# Substitutions in a minibinder against a YdhG-like domain-containing protein

The target was a YdhG-like domain-containing protein.

Target sequence: MQSKATTPDQYINELPEERKEAVSKIRETILNNIPTGFTETMSYGMLGYVVPHTLYADGYHCDPKLPLPFMNVASQKNFIALYHSGIYADPDLLNWFTTEYPKHCKRKLDMGKSCIRFKKLDDIPYELIGELATKMTVQQWIDLYEKNTKK

Starting binder sequence: SRYTKEQREAFKQLLRNIINDHDNPDVKEFIGELLKALEDEGLTDEETDDLIDEYIIAIIMFLFVLVADNGDEADEISRDIHRRLREFEAAN

Computed backbone of the complex, before any changes:
Amino acid sequence: MQSKATTPDQYINELPEERKEAVSKIRETILNNIPTGFTETMSYGMLGYVVPHTLYADGYHCDPKLPLPFMNVASQKNFIALYHSGIYADPDLLNWFTTEYPKHCKRKLDMGKSCIRFKKLDDIPYELIGELATKMTVQQWIDLYEKNTKK
Amino acid sequence: SRYTKEQREAFKQLLRNIINDHDNPDVKEFIGELLKALEDEGLTDEETDDLIDEYIIAIIMFLFVLVADNGDEADEISRDIHRRLREFEAAN
């Protein structure tokens, strides 16, 4: 769901009660594992993890006033969505994630065009999400992003 | 339900316009698959609303990959698609 919340805490507080624990645990897992330099903020009406302009002044090429996005978390009506920009640009990272997923979950990986969907709150792979969050430093993400956007 | 019937149809039309306005096979293929999924008559309104929200972010994430293969034209296409999505969000 797109939210009008202006802070991550407000976003969590306004979630349906049944979603608060799972989304908070995903949030805590990302914050505990994401490399130094990424900043949590509201981004596109969702929880966002971005490279601040203090570390990447160019910002996002589609709208430089926005910081470079990296990860998002959203509570949707029927699932929780996790977005990770590196998975779709790095085949080795995608292959690692898809290979590891069945080791952590009973249900099959449900992956949309650019997001991972968690439809069952009792089958969320928090440890794997934490490992995923470690996989790309700020500089590695900037380098991958620029390899794709600056020729 | 977060979107009205009119807003759901407006999003589908936005995707059709993106496909029609850009002569780029990767854009047509990617956006076309999203549109096909949204046109599934078996979807509830709630399922449609969740897909719309998912697809807004999905398209934004696709734009940075799209630029990688298409040079300067892809920058113009990416900025136009991003602008259209932000306009849809602002209207809702």

All structures and effects on binding were computed by a model, not measured.

## Trial 1: p.Ala68Gly

In helix 3 of the starting binder, p.Ala68Gly left predicted binding essentially unchanged and was not retained. Ala68 had rested against target Asn148 and made backbone hydrogen bonds to Asn148 and Lys151. Glycine kept no stable contact, suggesting that these interactions contributed little.

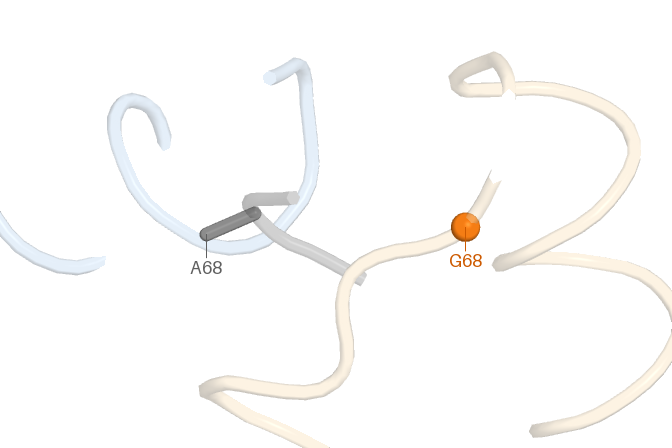
Close-up of p.Ala68Gly with the old binder laid onto the new pose, the old side chain gray and the new residue orange; target residues, otherwise blue, are too distant to appear. Here and below, any dashes link polar atoms that lie close in one sampled model; the text follows the consensus of the predictions, so the two can differ.

## Trial 2: p.Leu34Trp, p.Asp50Glu, p.Ile57Met, p.Ala58His

Together, these substitutions in helices 2 and 3 were predicted to impair binding. Leu34 had touched target Lys113, Asp50 had hydrogen-bonded to target Asn78, and Ile57 had packed against target Tyr44, Met46 and Tyr83. Four larger side chains may have crowded the interface, but the variant could not be positioned reliably.

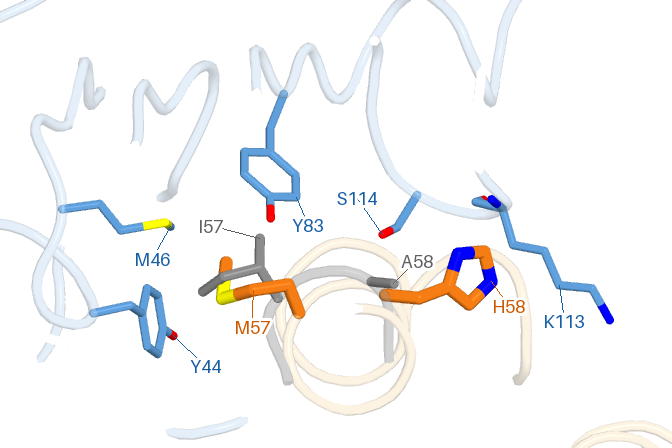
p.Ile57Met and p.Ala58His with target Tyr44, Met46, Tyr83, Lys113 and Ser114.

## Trial 3: p.Glu33Gln, p.Ile56Ser, p.Phe64Asn, p.Ser78Asn

Predicted binding was far weaker with this set. It removed the charge that paired Glu33 with target Lys113, and the Phe64 ring that lay among target Ala89, Trp141, Tyr145 and Asn148. Polar asparagine probably suited that largely hydrophobic patch poorly, although no dependable pose emerged and no single cause was isolated.

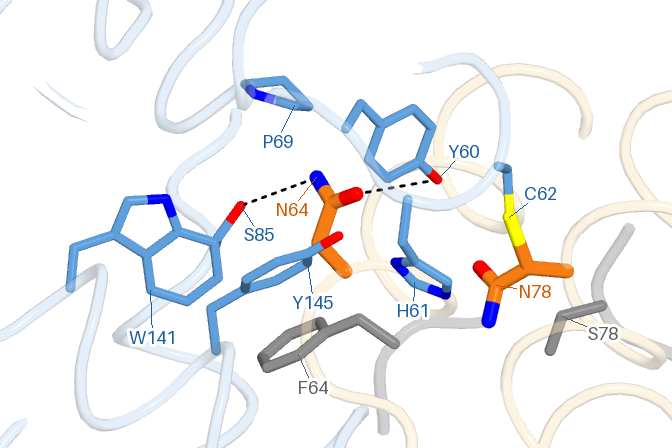
p.Phe64Asn and p.Ser78Asn with target Tyr60, His61, Cys62, Trp141 and Tyr145.

## Trial 4: p.Ile60Tyr

The helix 3 substitution p.Ile60Tyr was predicted to improve binding greatly, and this variant replaced the starting design as the current lead. Isoleucine had contacted target Tyr44 and Tyr60, whereas the new tyrosine packed only against Tyr44. Elsewhere, binder Met61 gained packing against target Asn72 and Tyr83, and binder Ser78 a hydrogen bond to target His61. Aromatic pairing may have seated the helices better, outweighing lost packing at target Lys77, Lys113 and Asn148.

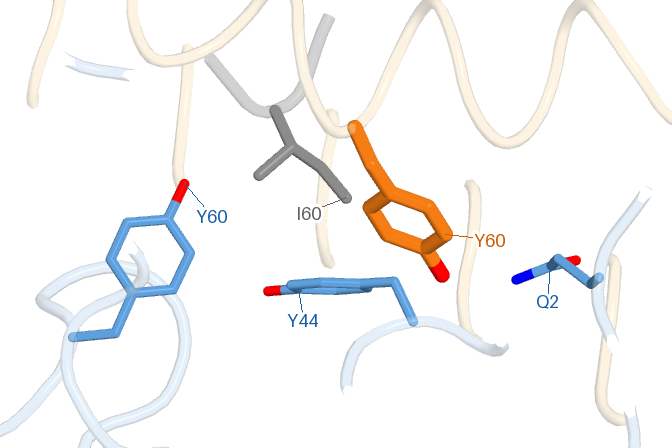
p.Ile60Tyr with target Gln2, Tyr44 and Tyr60.

## Trial 5: p.Arg79Glu

With p.Arg79Glu in helix 4, the design was predicted to bind more weakly than the current lead. Glutamate still lay against target His61 and Cys62 but lost arginine's hydrogen bond to the His61 backbone. A carboxylate cannot donate such a bond, which plausibly explained the cost.

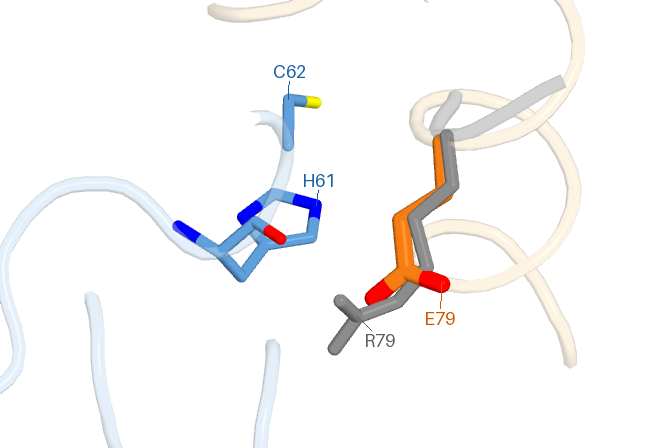
p.Arg79Glu with target His61 and Cys62.

## Trial 6: p.Phe30Leu, p.Glu54Ser, p.Ile57Lys, p.Arg86Leu

This combination was predicted to impair binding severely. The smaller residues at binder positions 30, 54 and 86 gave up packing against target Lys113, Phe79 and Tyr44, respectively. Lys57 brought a charge beside the largely nonpolar target Met46, Ala74 and Tyr83. Lost packing, a poorly solvated charge or both could have been responsible.

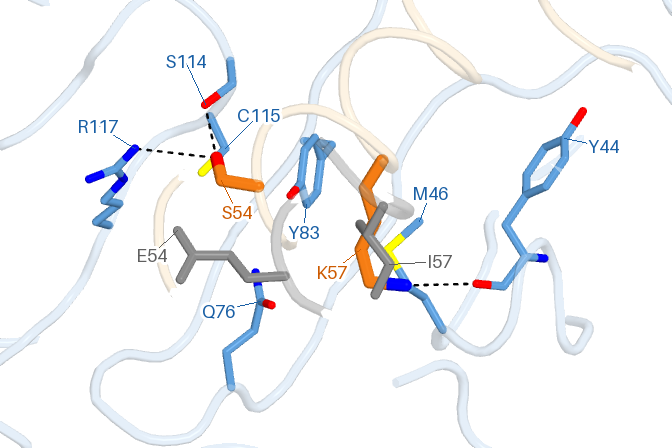
p.Ile57Lys and p.Glu54Ser with target Tyr44, Met46, Gln76, Tyr83 and Arg117.

## Trial 7: p.His82Phe

On its own, p.His82Phe in helix 4 made predicted binding far weaker. Histidine had hydrogen-bonded to target Tyr44 while packing against it and Cys62. Phenylalanine, whose ring has no polar atoms, met target Tyr60, Cys62, Asp63 and Leu66 instead. Broader packing apparently could not replace the specific interaction with Tyr44.

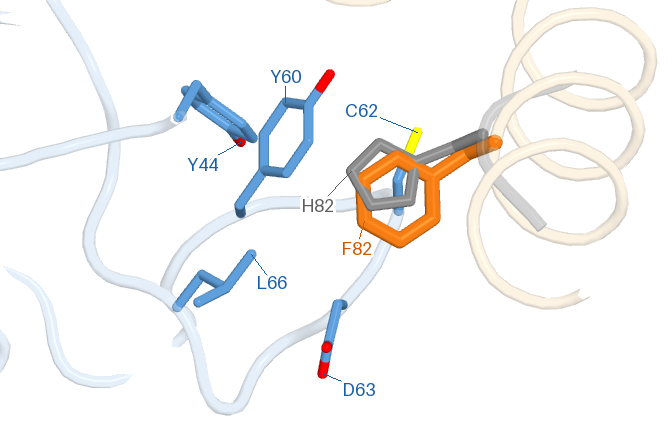
p.His82Phe with target Tyr44, Tyr60, Cys62, Asp63 and Leu66.

## Trial 8: p.Asp50Leu, p.Ile57Thr, p.Ala68Gly, p.Ser78Lys

This variant was predicted to bind much more weakly, and its pose shifted. Leu50 lost the salt bridge to target Lys77, and Lys78 the hydrogen bond to target His61. Of isoleucine's target partners, the smaller Thr57 kept only Met46, while Gly68 no longer packed against target Ala89. Glycine had been tolerated in the starting design, but the contributions here could not be separated.

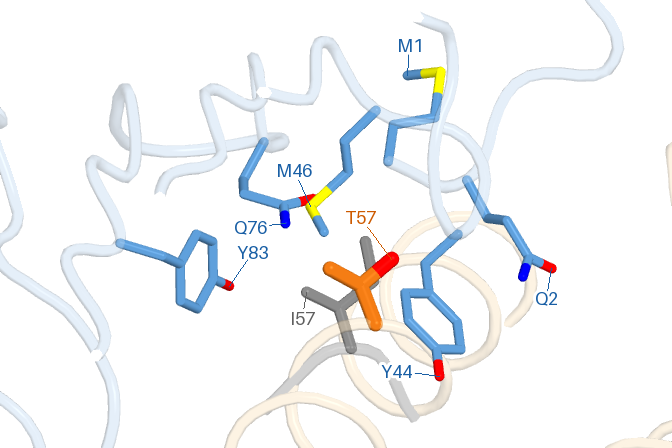
p.Ile57Thr with target Met1, Gln2, Tyr44, Met46, Gln76 and Tyr83.

## Trial 9: p.Phe62Tyr, p.Phe64Ile, p.Ser78Leu, p.Arg79His

Predicted binding was much weaker after these substitutions in helices 3 and 4. Ile64 kept target Tyr60, Pro69 and Trp141 as partners but lost Ser85 and Tyr145, and Leu78 could not reproduce serine's hydrogen bond to target His61. Binder His82 also stopped packing against target Tyr44. These losses seemingly prevailed, although His79 preserved the bond to the target His61 backbone and Tyr62 reached target Lys113.

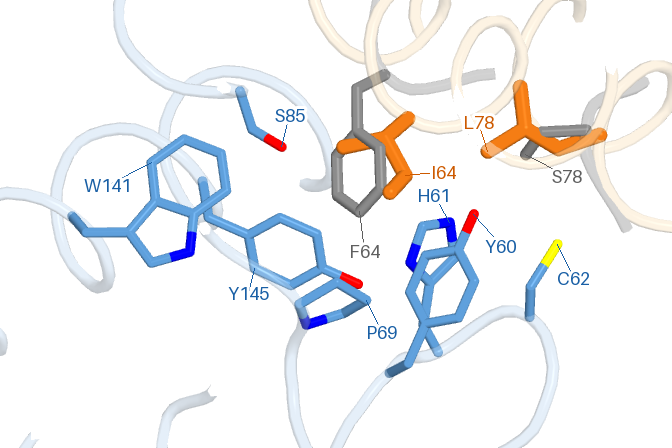
p.Phe64Ile and p.Ser78Leu with target Tyr60, His61, Pro69, Ser85, Trp141 and Tyr145.

## Trial 10: p.Ile57Val, p.Arg79Val, p.His82Phe, p.Glu89Asn

These substitutions were predicted to impair binding greatly. Hydrogen bonds from binder positions 79, 82 and 89 to target His61, Tyr44 and Gln2, respectively, disappeared, and the shorter Val57 lost target Met1 and Gln2. Binder Arg86 gained a salt bridge to target Asp63. Given trial 7, p.His82Phe alone might have accounted for the outcome.

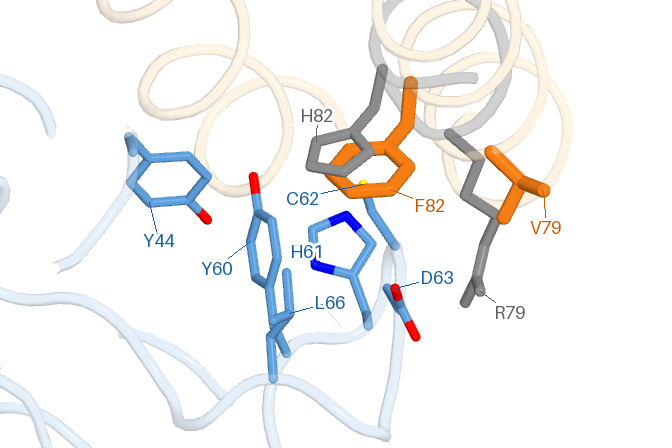
p.His82Phe and p.Arg79Val with target Tyr44, Tyr60, His61, Cys62 and Asp63.

## Trial 11: p.Ile57Glu, p.Met61Asp, p.Phe64Leu, p.Asp72Lys

The resulting design was predicted to bind far more weakly. In the current lead, Ile57 and Met61 both covered target Met46 and Tyr83, Phe64 lay by target Trp141, and Asp72 had no lasting contact. Burying two carboxylates against a hydrophobic surface would probably be costly, but the variant's placement was too uncertain to confirm this.

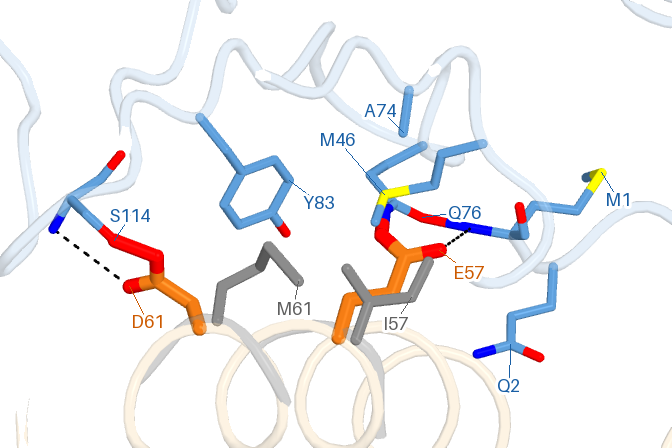
p.Met61Asp and p.Ile57Glu with target Met1, Gln2, Met46, Ala74 and Tyr83.

## Trial 12: p.Ile57Pro

Predicted binding was stronger with p.Ile57Pro in helix 3, which was carried into the current lead. Proline retained isoleucine's packing against target Gln2, Met46 and Tyr83, though not Met1. Binder Tyr3 now touched Met1, and binder Asp53 gained hydrogen bonds to Met1 and Gln2, while binder Glu89 lost its bond to Gln2. Proline often disrupts helices, but here its compact ring may have let the target's N-terminus settle against the binder.

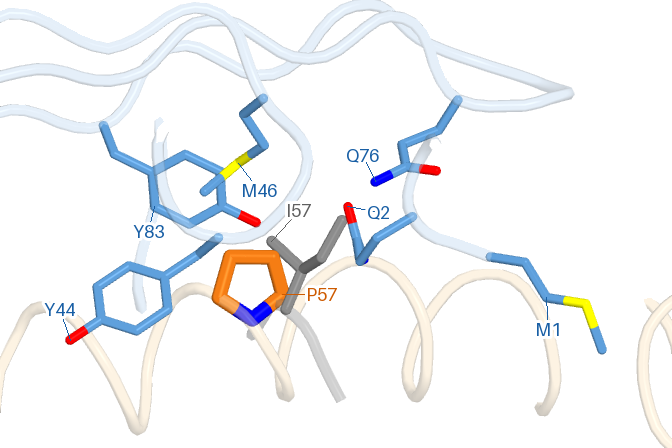
p.Ile57Pro with target Met1, Gln2, Tyr44, Met46, Gln76 and Tyr83.

## Trial 13: p.Asp75Val

In helix 4, p.Asp75Val had no appreciable effect on predicted binding, so the current lead stood. Aspartate had only grazed target His61 and Thr149, whereas valine packed against His61. That gain may have been small, or offset by loss of the salt bridge between binder Glu46 and target Lys77.

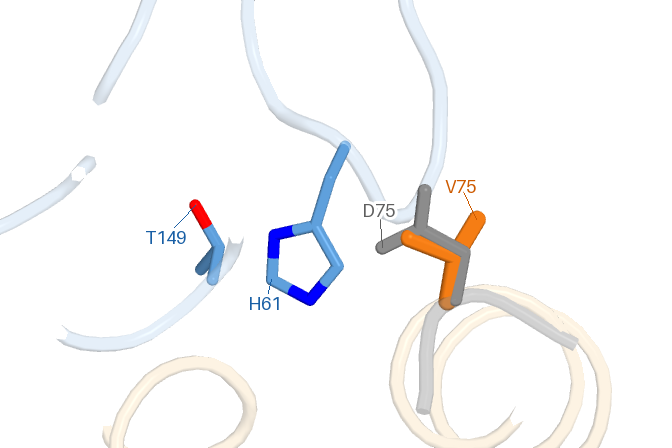
p.Asp75Val with target His61 and Thr149.

## Trial 14: p.Asn70Gln, p.Ser78Tyr, p.His82Trp, p.Glu89Leu

This set made predicted binding far weaker. Tyr78 still touched target His61, but without serine's hydrogen bond. Trp82, like phenylalanine before it, lost target Tyr44 and lay against Tyr60, Cys62, Asp63 and Leu66. Binder positions 70 and 89 had little or no contact before or after. The result was consistent with a need for His82, without isolating it.

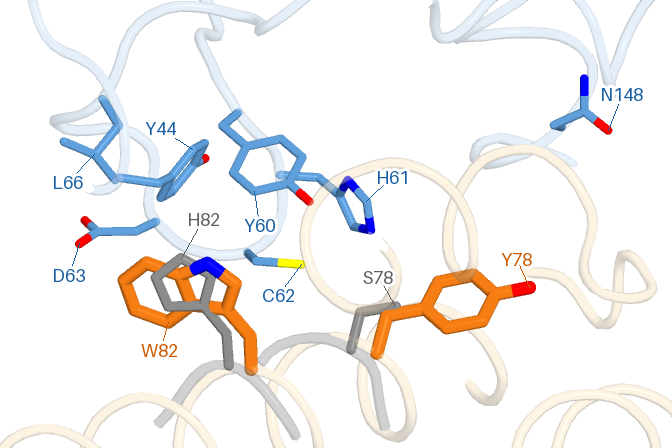
p.His82Trp and p.Ser78Tyr with target Tyr44, Tyr60, His61, Cys62, Asp63 and Leu66.

## Trial 15: p.Phe64Leu

The helix 3 variant p.Phe64Leu was predicted to bind about as tightly as the current lead and did not replace it. Leucine kept target Trp141 and Tyr145 as partners, exchanging Ser85, Ala89 and Asn148 for Tyr60 and Pro69. A hydrophobic side chain reaching both Trp141 and Tyr145 thus appeared sufficient, even without a ring of its own.

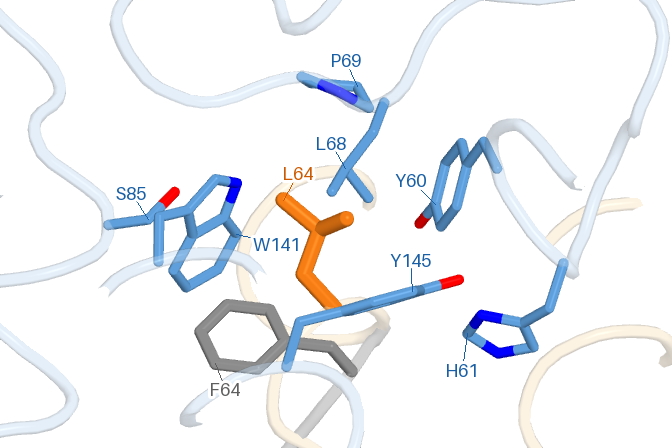
p.Phe64Leu with target Tyr60, Pro69, Ser85, Trp141 and Tyr145.

## Trial 16: p.Pro57Leu

In helix 3, p.Pro57Leu was predicted to impair binding greatly. Leucine contacted target Met1, Gln2 and Met46 but lost Tyr83. The contacts that binder Tyr3 and Asp53 had gained with the target's N-terminus in trial 12 also vanished. Shape therefore seemed to matter more here than hydrophobicity or helix propensity.

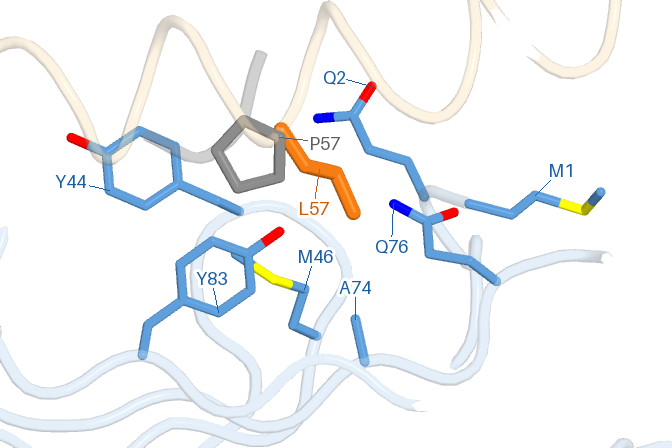
p.Pro57Leu with target Met1, Gln2, Met46, Ala74 and Tyr83.

## Trial 17: p.Asp53Arg

The charge reversal p.Asp53Arg in helix 3 left predicted binding much the same and was not adopted. Aspartate had hydrogen-bonded to target Met1, Gln2 and Gln76, whereas arginine lay against Met1 and bonded to the Gln2 backbone. Either charge seemed acceptable, perhaps because the target's N-terminal backbone offered both donors and acceptors.

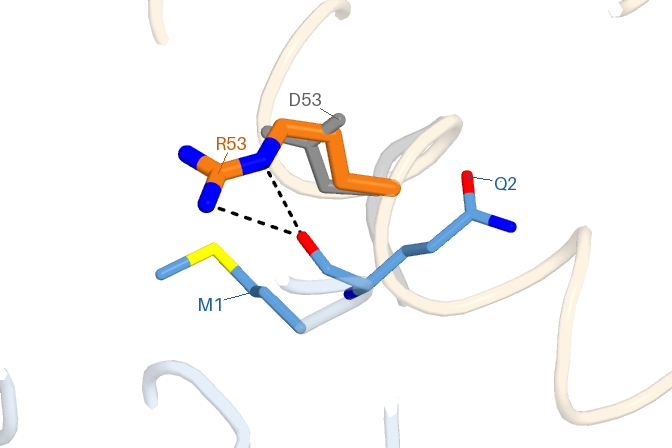
p.Asp53Arg with target Met1 and Gln2, the old binder laid onto the new pose.

## Trial 18: p.Phe64Leu, p.Ala68Leu, p.Asn70His, p.Asp75Val

With these substitutions in helices 3 and 4, the design was predicted to bind more tightly, and all four were retained. Ala68 had made no stable contact in the current lead, whereas Leu68 reached target Ser85, Ala89, Trp141 and Asn148. Leu64 stayed against target Trp141 and Tyr145, Val75 met target His61 and Thr149, and His70 found no steady partner. Binder Asp72 gained a backbone hydrogen bond to target Asn148.

Because p.Phe64Leu and p.Asp75Val had each been neutral alone, the gain may have reflected joint filling of the hydrophobic patch by the two leucines. However, neither p.Ala68Leu nor p.Asn70His was tested separately, so no single substitution could be credited.

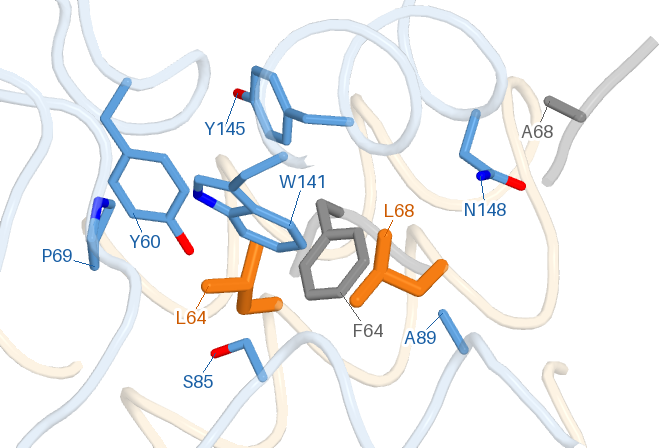
p.Phe64Leu and p.Ala68Leu with target Pro69, Ser85, Ala89, Trp141, Tyr145 and Asn148.

## Final design and preferences of the target

Trial 18 gave the best design overall, with far stronger predicted binding than the start. It carried p.Ile57Pro, p.Ile60Tyr, p.Phe64Leu, p.Ala68Leu, p.Asn70His and p.Asp75Val.

Final binder sequence: SRYTKEQREAFKQLLRNIINDHDNPDVKEFIGELLKALEDEGLTDEETDDLIDEYIPAIYMFLLVLVLDHGDEAVEISRDIHRRLREFEAAN

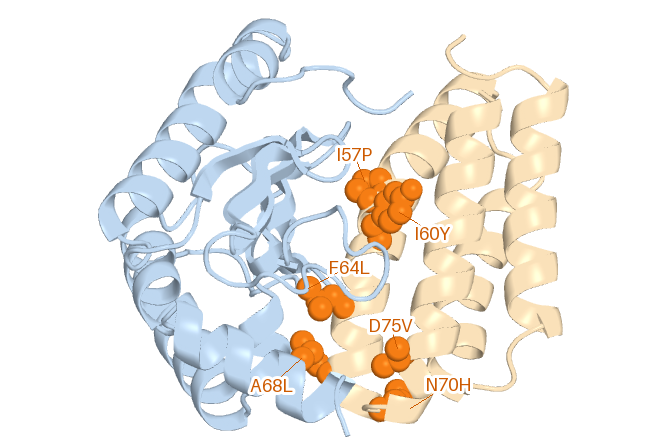
The final complex, with the target pale blue, the binder pale orange and side chains differing from the start as orange spheres.

The predictions favored a closely fitted, largely hydrophobic face on binder helix 3. This placed compact Pro57 by target Gln2 and Met46, aromatic Tyr60 against target Tyr44, and Met61 over target Met46, Asn72 and Tyr83. The patch around target Trp141 accepted phenylalanine or leucine at binder position 64, with Leu68 alongside in the best combination. On helix 4, the predictions favored hydrogen-bonding side chains: His82 for target Tyr44, Arg79 for the target His61 backbone and, less certainly, small Ser78 for His61. Binder positions 53 and 75 were more permissive.

The predictions disfavored leucine at binder position 57, glutamate at 79 and phenylalanine at 82. On the weaker evidence of combined substitutions, they also argued against charges at 57 and 61, asparagine or isoleucine at 64, and bulkier residues at 78 and 82.